Variants of a minibinder against a DUF4926 domain-containing protein

The target is a DUF4926 domain-containing protein from Cyanophyceae.

Target sequence: MNLITLHNSVALLEDIETCQFMTDSPIILPKGQVGTVVEIYKNGEAYEVEFSDQDGQAYALVTILAQKLICLHYEKPCLSTVS

Starting binder sequence: SNKRPPTPAELAERQRFKNRFKLRIAIFMKRVKSPEIRQAVENFLDAVDADDFQGMKEAIDFVAREMRTAVDRAVLSFLKNFLLVANVIMRN

The predicted pose of the binder on its target:
């Protein structure tokens, strides 16, 4: 179980069809596409994920079930102590 | 099943989820040409407001049968994803 928090980077575990913001065109976000978590639903059961281009401009915002995401860890891992 | 009623925070969360969907689907609807698919989406939206999961599914099934364009298929995917997530966050 990966702990996903706000602003974490996540990758899709499957293709997701959605629409681009600015063009209103259908697009497919492919498996492996990376986005940023901007909202957490129901204690981590689903997430709102923002997909941005190279200029930092958001082009899609999609609500995605936790099971369709994997968290990408860029920083050194920390061991959590549960008390 | 006998679940406790949702808290005010859970209700607010569900309403944000619903509102985001409504804004996004309205954008797609500008490109949908079929009146029948437009009506099915309106029926879906009514079902969302009523927490009517069966109504949502019936609208999805109609769109799946009647879709003709890439925009129609994108609409279908949008509706399916909403219901899939709603089954997780709106009903426990």
């Amino acid at each position: 179980m990966n702990l996903i928090t706000l602003h974490n980077s996540v990758a899709l575990l499957e293709d997701i069809e959605t629409c681009q913001f600015m063009t209103d065109s259908p697009i497919i976000l492919p498996k492996g596409q990376v986005g940023t978590v901007v909202e957490i639903y129901k204690n981590g059961e689903a997430y709102e994920v923002e997909f941005s281009d190279q200029d930092g401009q958001a082009y899609a915002l999609v609500t995605i079930l936790a099971q369709k995401l994997i968290c990408l860890h860029y920083e050194k891992p920390c061991l959590s102590t549960v008390s | 099943s006998n679940k406790r009623p949702p808290t005010p925070a859970e209700l607010a969360e569900r309403q944000r989820f619903k509102n985001r969907f409504k804004l996004r689907i309205a954008i797609f609807m500008k490109r949908v040409k079929s009146p029948e698919i437009r009506q099915a989406v309106e029926n879906f939206l009514d079902a969302v407001d009523a927490d009517d999961f069966q109504g949502m599914k019936e609208a999805i099934d109609f769109v799946a049968r009647e879709m003709r364009t890439a925009v129609d298929r994108a609409v279908l995917s949008f509706l399916k994803n909403f219901l899939l997530v709603a089954n997780v966050i709106m009903r426990n």

Every structure and outcome described here is a model's prediction, not a laboratory measurement.

The first variant makes the edit F78→M in helix 4 of the starting binder, the initial template. F78 rests against the target's T18. The takeaway is that predicted binding improves. M78 lies against the target's C19 instead, and binder F28 gains contact with target D24. A flexible side chain may fit here more easily than a rigid ring. This variant becomes the template.

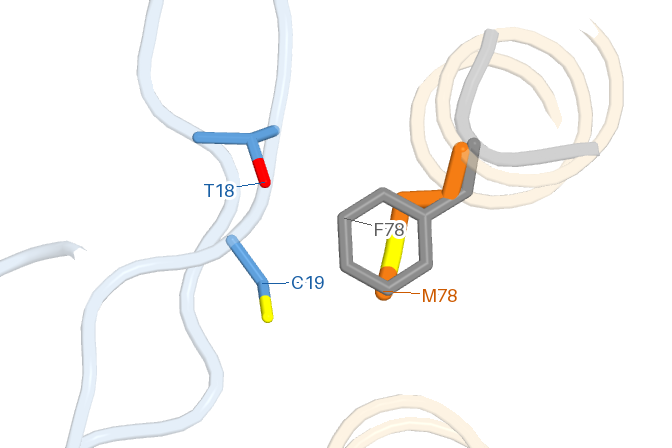
F78→M beside target T18 and C19, with the old side chain gray, the new one orange and target residues blue. Only one of the repeated predictions is pictured each time, with dashes for its possible hydrogen bonds; a bond that most other predictions lack is treated as absent in the text.

The edit S77→A, also in helix 4, replaces a serine that touches and hydrogen-bonds to target E17. Against the template, it is predicted to leave binding about unchanged. Alanine keeps the contact without the bond, while binder R31 gains a hydrogen bond to the backbone of target D24. The hydroxyl appears dispensable, but the template stays as it is.

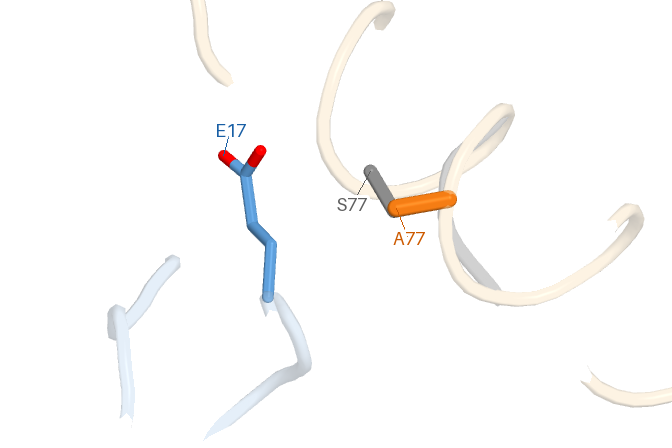
S77→A beside target E17.

In helix 1, R16→Y replaces an arginine that forms a salt bridge with target E39. Versus the template, this variant is probably an equally good binder. Tyrosine hydrogen-bonds to E39 and lies against both it and target Y41, which may compensate for the lost charge pair. The template keeps R16.

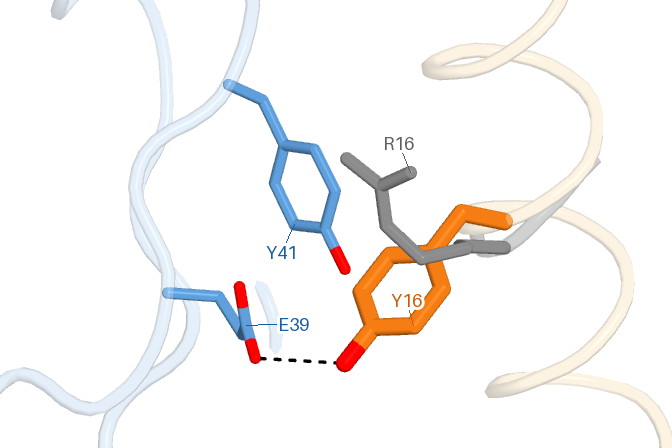
R16→Y beside target E39 and Y41.

Further along helix 1, F28→P replaces a ring that contacts target C19, D24, S25 and P26. In predicted binding, the variant outperforms the template by a wide margin. Proline touches just C19 and D24 of that patch, but binder I27 now reaches target T23 and D24, and binder R73 meets target E17. Although proline often disrupts helices, its compact shape may let neighbouring residues settle closer here. The edit is carried forward.

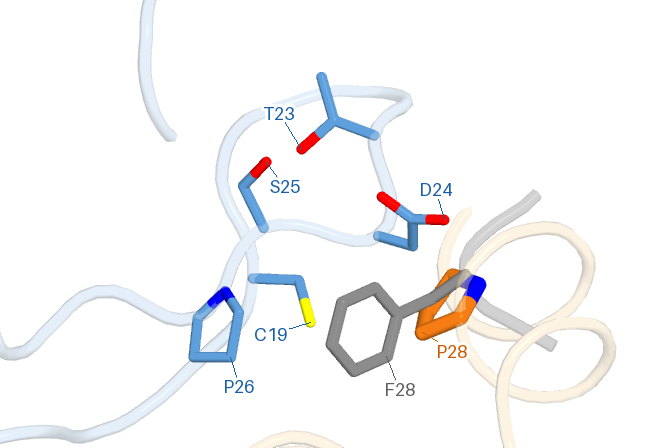
F28→P beside target C19, T23, D24, S25 and P26.

The next variant combines R31→G with S77→A. Binder R31 lies against target D24 and forms a salt bridge with it, while binder S77 touches target E17. Under this variant, interaction with the target is expected to be favoured. G31 only grazes D24, and A77 stays against E17. Binder P28 also loses contact with D24, and binder R24 loses its hydrogen bond to the backbone of target L61. These losses do not explain the gain, and neither edit is tested alone on this template. Both are carried forward.

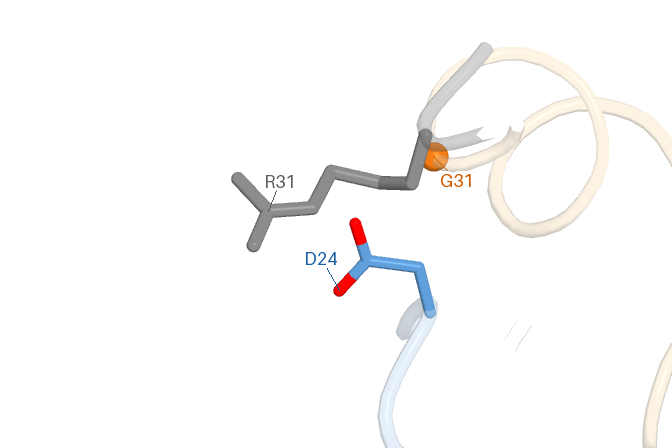
R31→G beside target D24.

The edit A74→V changes a helix 4 alanine that sits against target P26. The takeaway here is that predicted binding deteriorates sharply. Valine touches target E17, T18, C19 and P26, but binder I27, V71 and M78 lose their respective contacts with target D24, P26 and T18. The branched side chain probably acts as a wedge, making its own contacts at the expense of others. A74 stays.

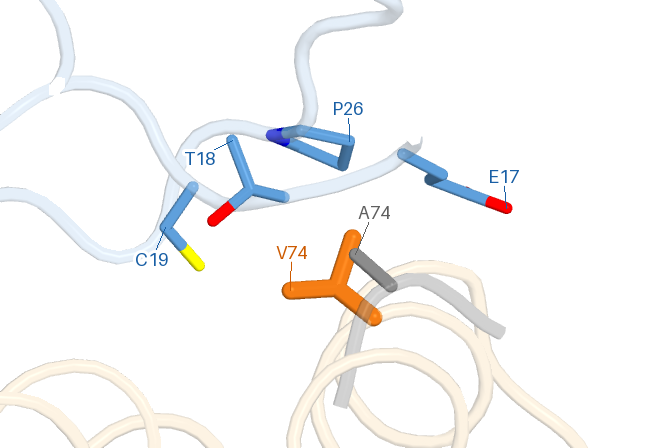
A74→V beside target E17, T18, C19 and P26.

In helix 1, R24→K replaces an arginine that forms a salt bridge with target E48 and leans on target L61. Against the template, the edit is predicted to leave binding much the same. Lysine keeps both interactions and adds hydrogen bonds to target T63 and the L61 backbone. One long, positive side chain seems able to stand in for another, and the template is unchanged.

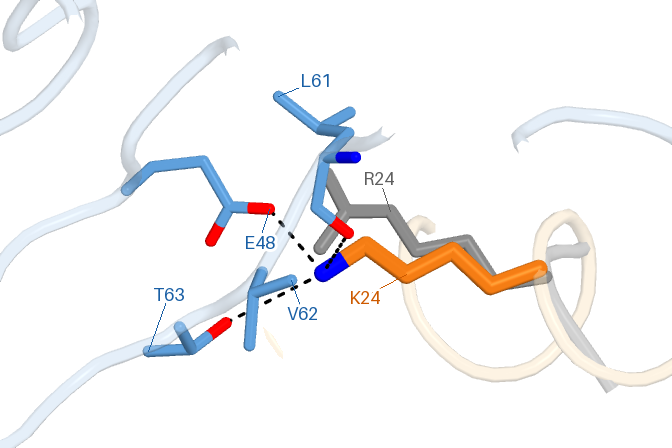
R24→K beside target E48, L61, V62 and T63.

One helical turn away, I27→R replaces an isoleucine that contacts target M22, T23 and D24. Versus the template, the variant is expected to bind about equally well. Arginine retains M22 and T23, plausibly through the nonpolar stem of its side chain, and forms no salt bridge with D24. The edit is not adopted.

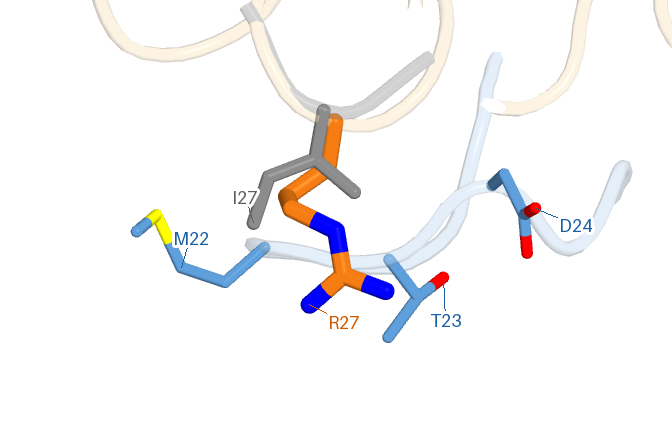
I27→R beside target M22, T23 and D24.

Near the end of helix 4, I89→D replaces a side chain nestled against target Y41 and K42. In predicted binding, this variant underperforms the template. Aspartate makes no lasting contact, and the backbones of binder V88 and R91 lose their hydrogen bonds to K42. A short, charged group is probably a poor partner for the tyrosine ring and the lysine's carbon chain. I89 is retained.

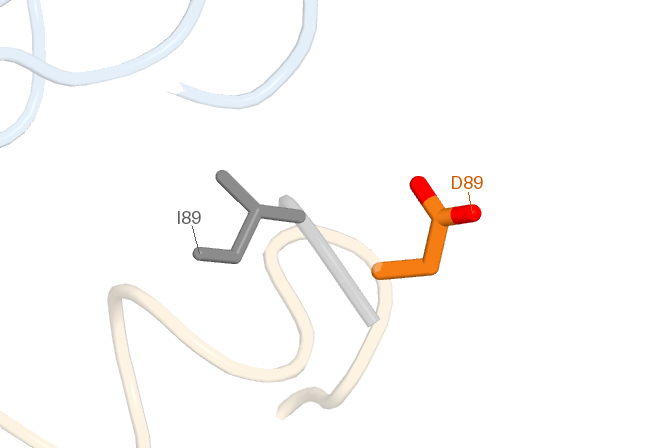
I89→D, with the old binder superimposed on the new pose and no target residue close enough to draw.

The edit R24→F returns to the binder arginine that pairs with target E48 and touches target L61. Under this variant, the modelled interaction is essentially unaffected. Phenylalanine lies against target F21 and L61, while binder R20 takes up a salt bridge with E48. Nonpolar contact and this change of partner may offset the missing charge. The template keeps R24.

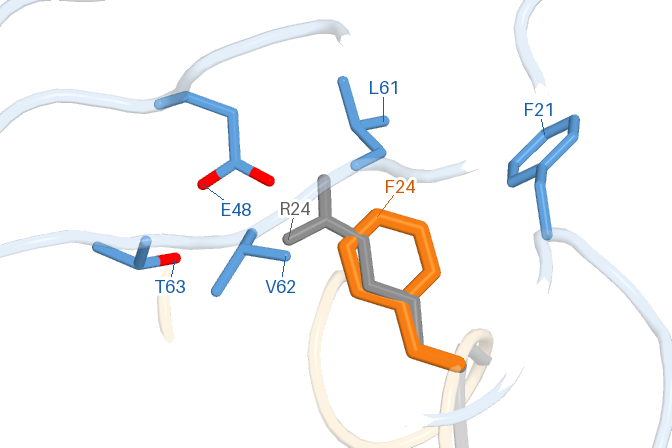
R24→F beside target F21, E48, L61, V62 and T63.

Another variant joins R24→K and I27→R. The original residues contact target E48 and L61, and target M22, T23 and D24, respectively. The takeaway for the pair is that predicted binding holds steady. K24 repeats its earlier contacts, and R27 touches M22 and T23 while hydrogen-bonding to the M22 backbone. The added bonds may merely replace bonds to water. Neither edit is kept.

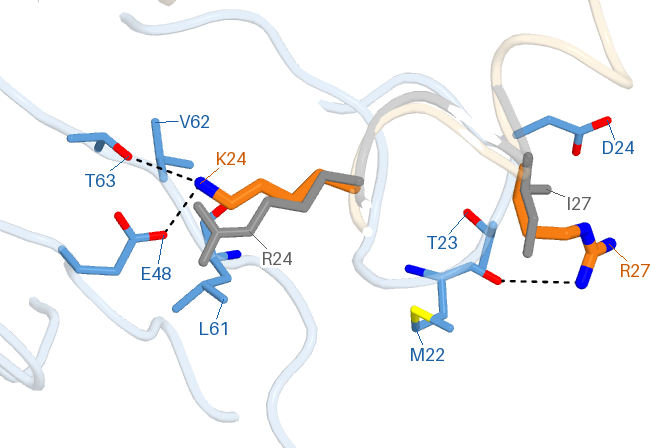
R24→K and I27→R beside target M22, T23, D24, E48, L61, V62 and T63.

The edits I27→Y and N81→P also come together. Binder I27 lies along target M22, T23 and D24, and binder N81, in helix 4, hydrogen-bonds to the backbone of target T63. Against the template, the pair is predicted to make a far poorer binder. Y27 still touches M22 and T23, but P81 scarcely reaches T63, and binder R20 loses its hydrogen bond to target Y41. Proline is the likelier cause, since it cannot donate a hydrogen bond and may distort the helix, though no variant isolates it. The template stands.

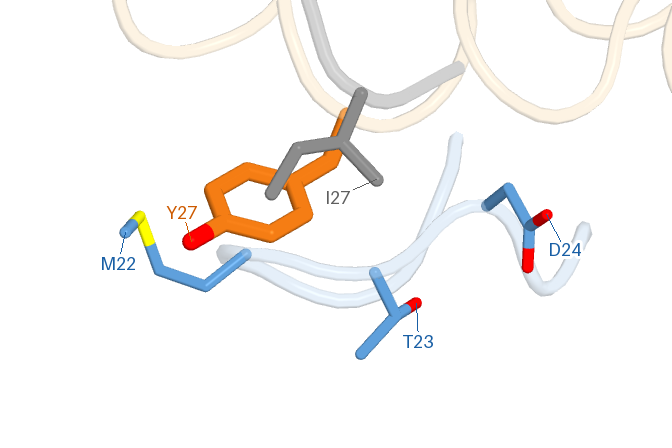
I27→Y beside target M22, T23 and D24.

In helix 1, E13→Q is paired with L23→E. Binder E13 touches target Y41 and hydrogen-bonds to the backbone of target K42, whereas binder L23 only brushes target M22. Versus the template, this is probably a binder of similar strength. Q13 stays against Y41 and bonds instead to target E39 and the backbone of target I40, while E23 finds no consistent partner. The bonds seem to trade evenly, and neither edit is adopted.

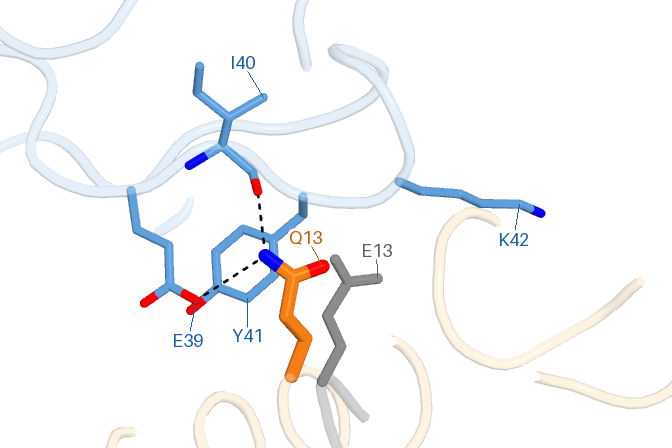
E13→Q beside target E39, I40, Y41 and K42.

The edit I89→V shortens the binder side chain that contacts target Y41 and K42. In predicted binding, the variant roughly matches the template. Valine keeps Y41 and binder V88 now rests against K42, although binder R20 loses its bond to Y41. Comparison with aspartate suggests that nonpolar character matters more here than exact length. I89 remains.

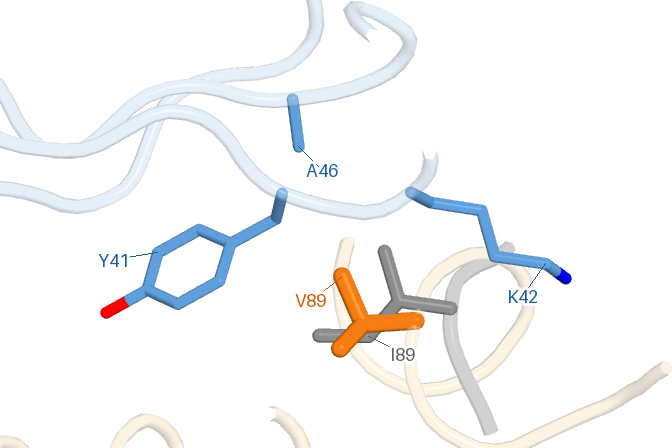
I89→V beside target Y41, K42 and A46.

The edit P5→L alters a binder loop residue with no stable target contact. Under this variant, interaction with the target is expected to be largely unaffected. Leucine makes no lasting contact either, presumably because the position lies outside the interface. The template keeps P5.

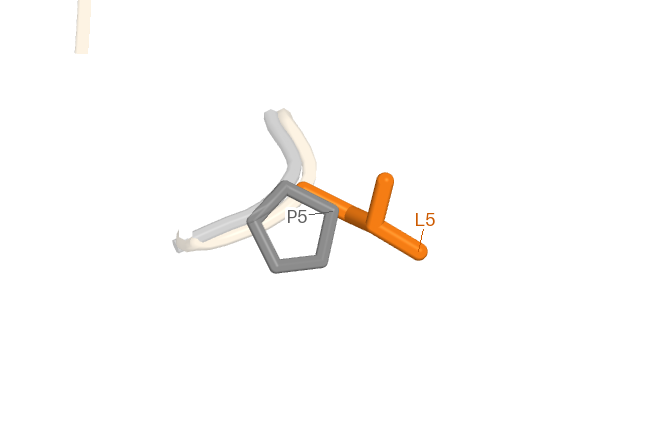
P5→L, with no target residue close enough to draw.

The edit I27→M again replaces the binder isoleucine lying along target M22, T23 and D24. The takeaway is that computed binding holds about steady. Like arginine and tyrosine, methionine touches M22 and T23, suggesting that this target loop accommodates varied shapes. The edit is not kept.

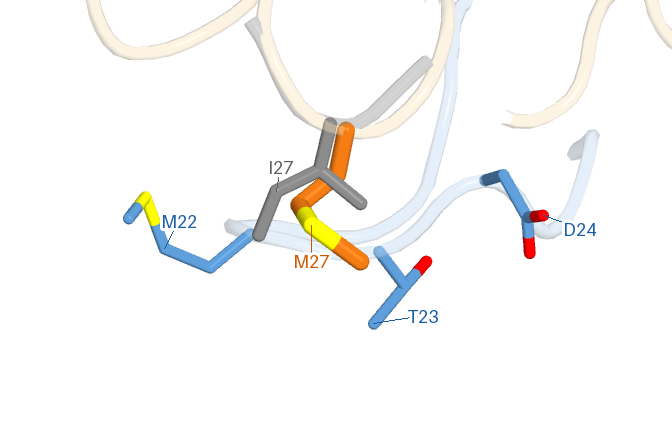
I27→M beside target M22, T23 and D24.

The best design overall carries F28→P, R31→G, S77→A and F78→M. Its interface is modelled with confidence, and it is predicted to bind far better than the starting binder.

Final binder sequence: SNKRPPTPAELAERQRFKNRFKLRIAIPMKGVKSPEIRQAVENFLDAVDADDFQGMKEAIDFVAREMRTAVDRAVLAMLKNFLLVANVIMRN

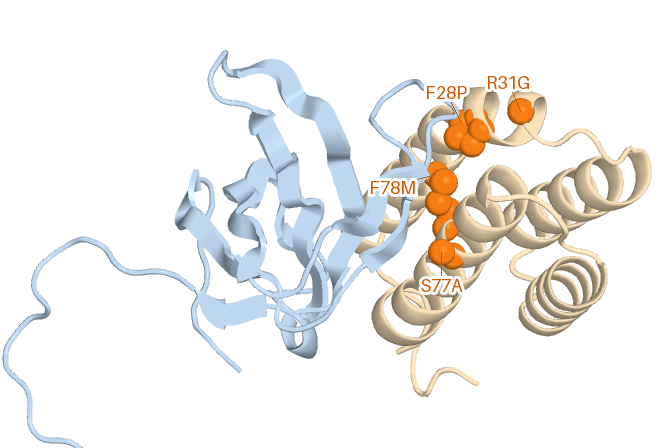
The whole final complex, with the target pale blue, the binder pale orange and side chains that differ from the start as orange spheres.

The predictions favour a binder that meets this target with helices 1 and 4. In helix 1, binder R16, R20 and R24 pair with the target's acidic E39 and E48, while binder E13 and F17 lie against target Y41. Not every charge is required, since tyrosine serves at binder position 16, and lysine or phenylalanine at 24. Position 27 accepts isoleucine, methionine or arginine. Near target C19, the predictions strongly favour proline over phenylalanine at binder position 28, and favour flexible methionine at 78. Glycine at 31 and alanine at 77 are favoured as a pair.

In helix 4, the predictions favour a small residue at 74, facing target P26, and a nonpolar one at 89, facing target Y41. Between them, the best design keeps N81 bonded to the backbone of target T63, and its nonpolar L84, V85 and V88 against target L65. The changes to avoid are branched bulk at binder position 74, aspartate at 89 and, probably, proline at 81.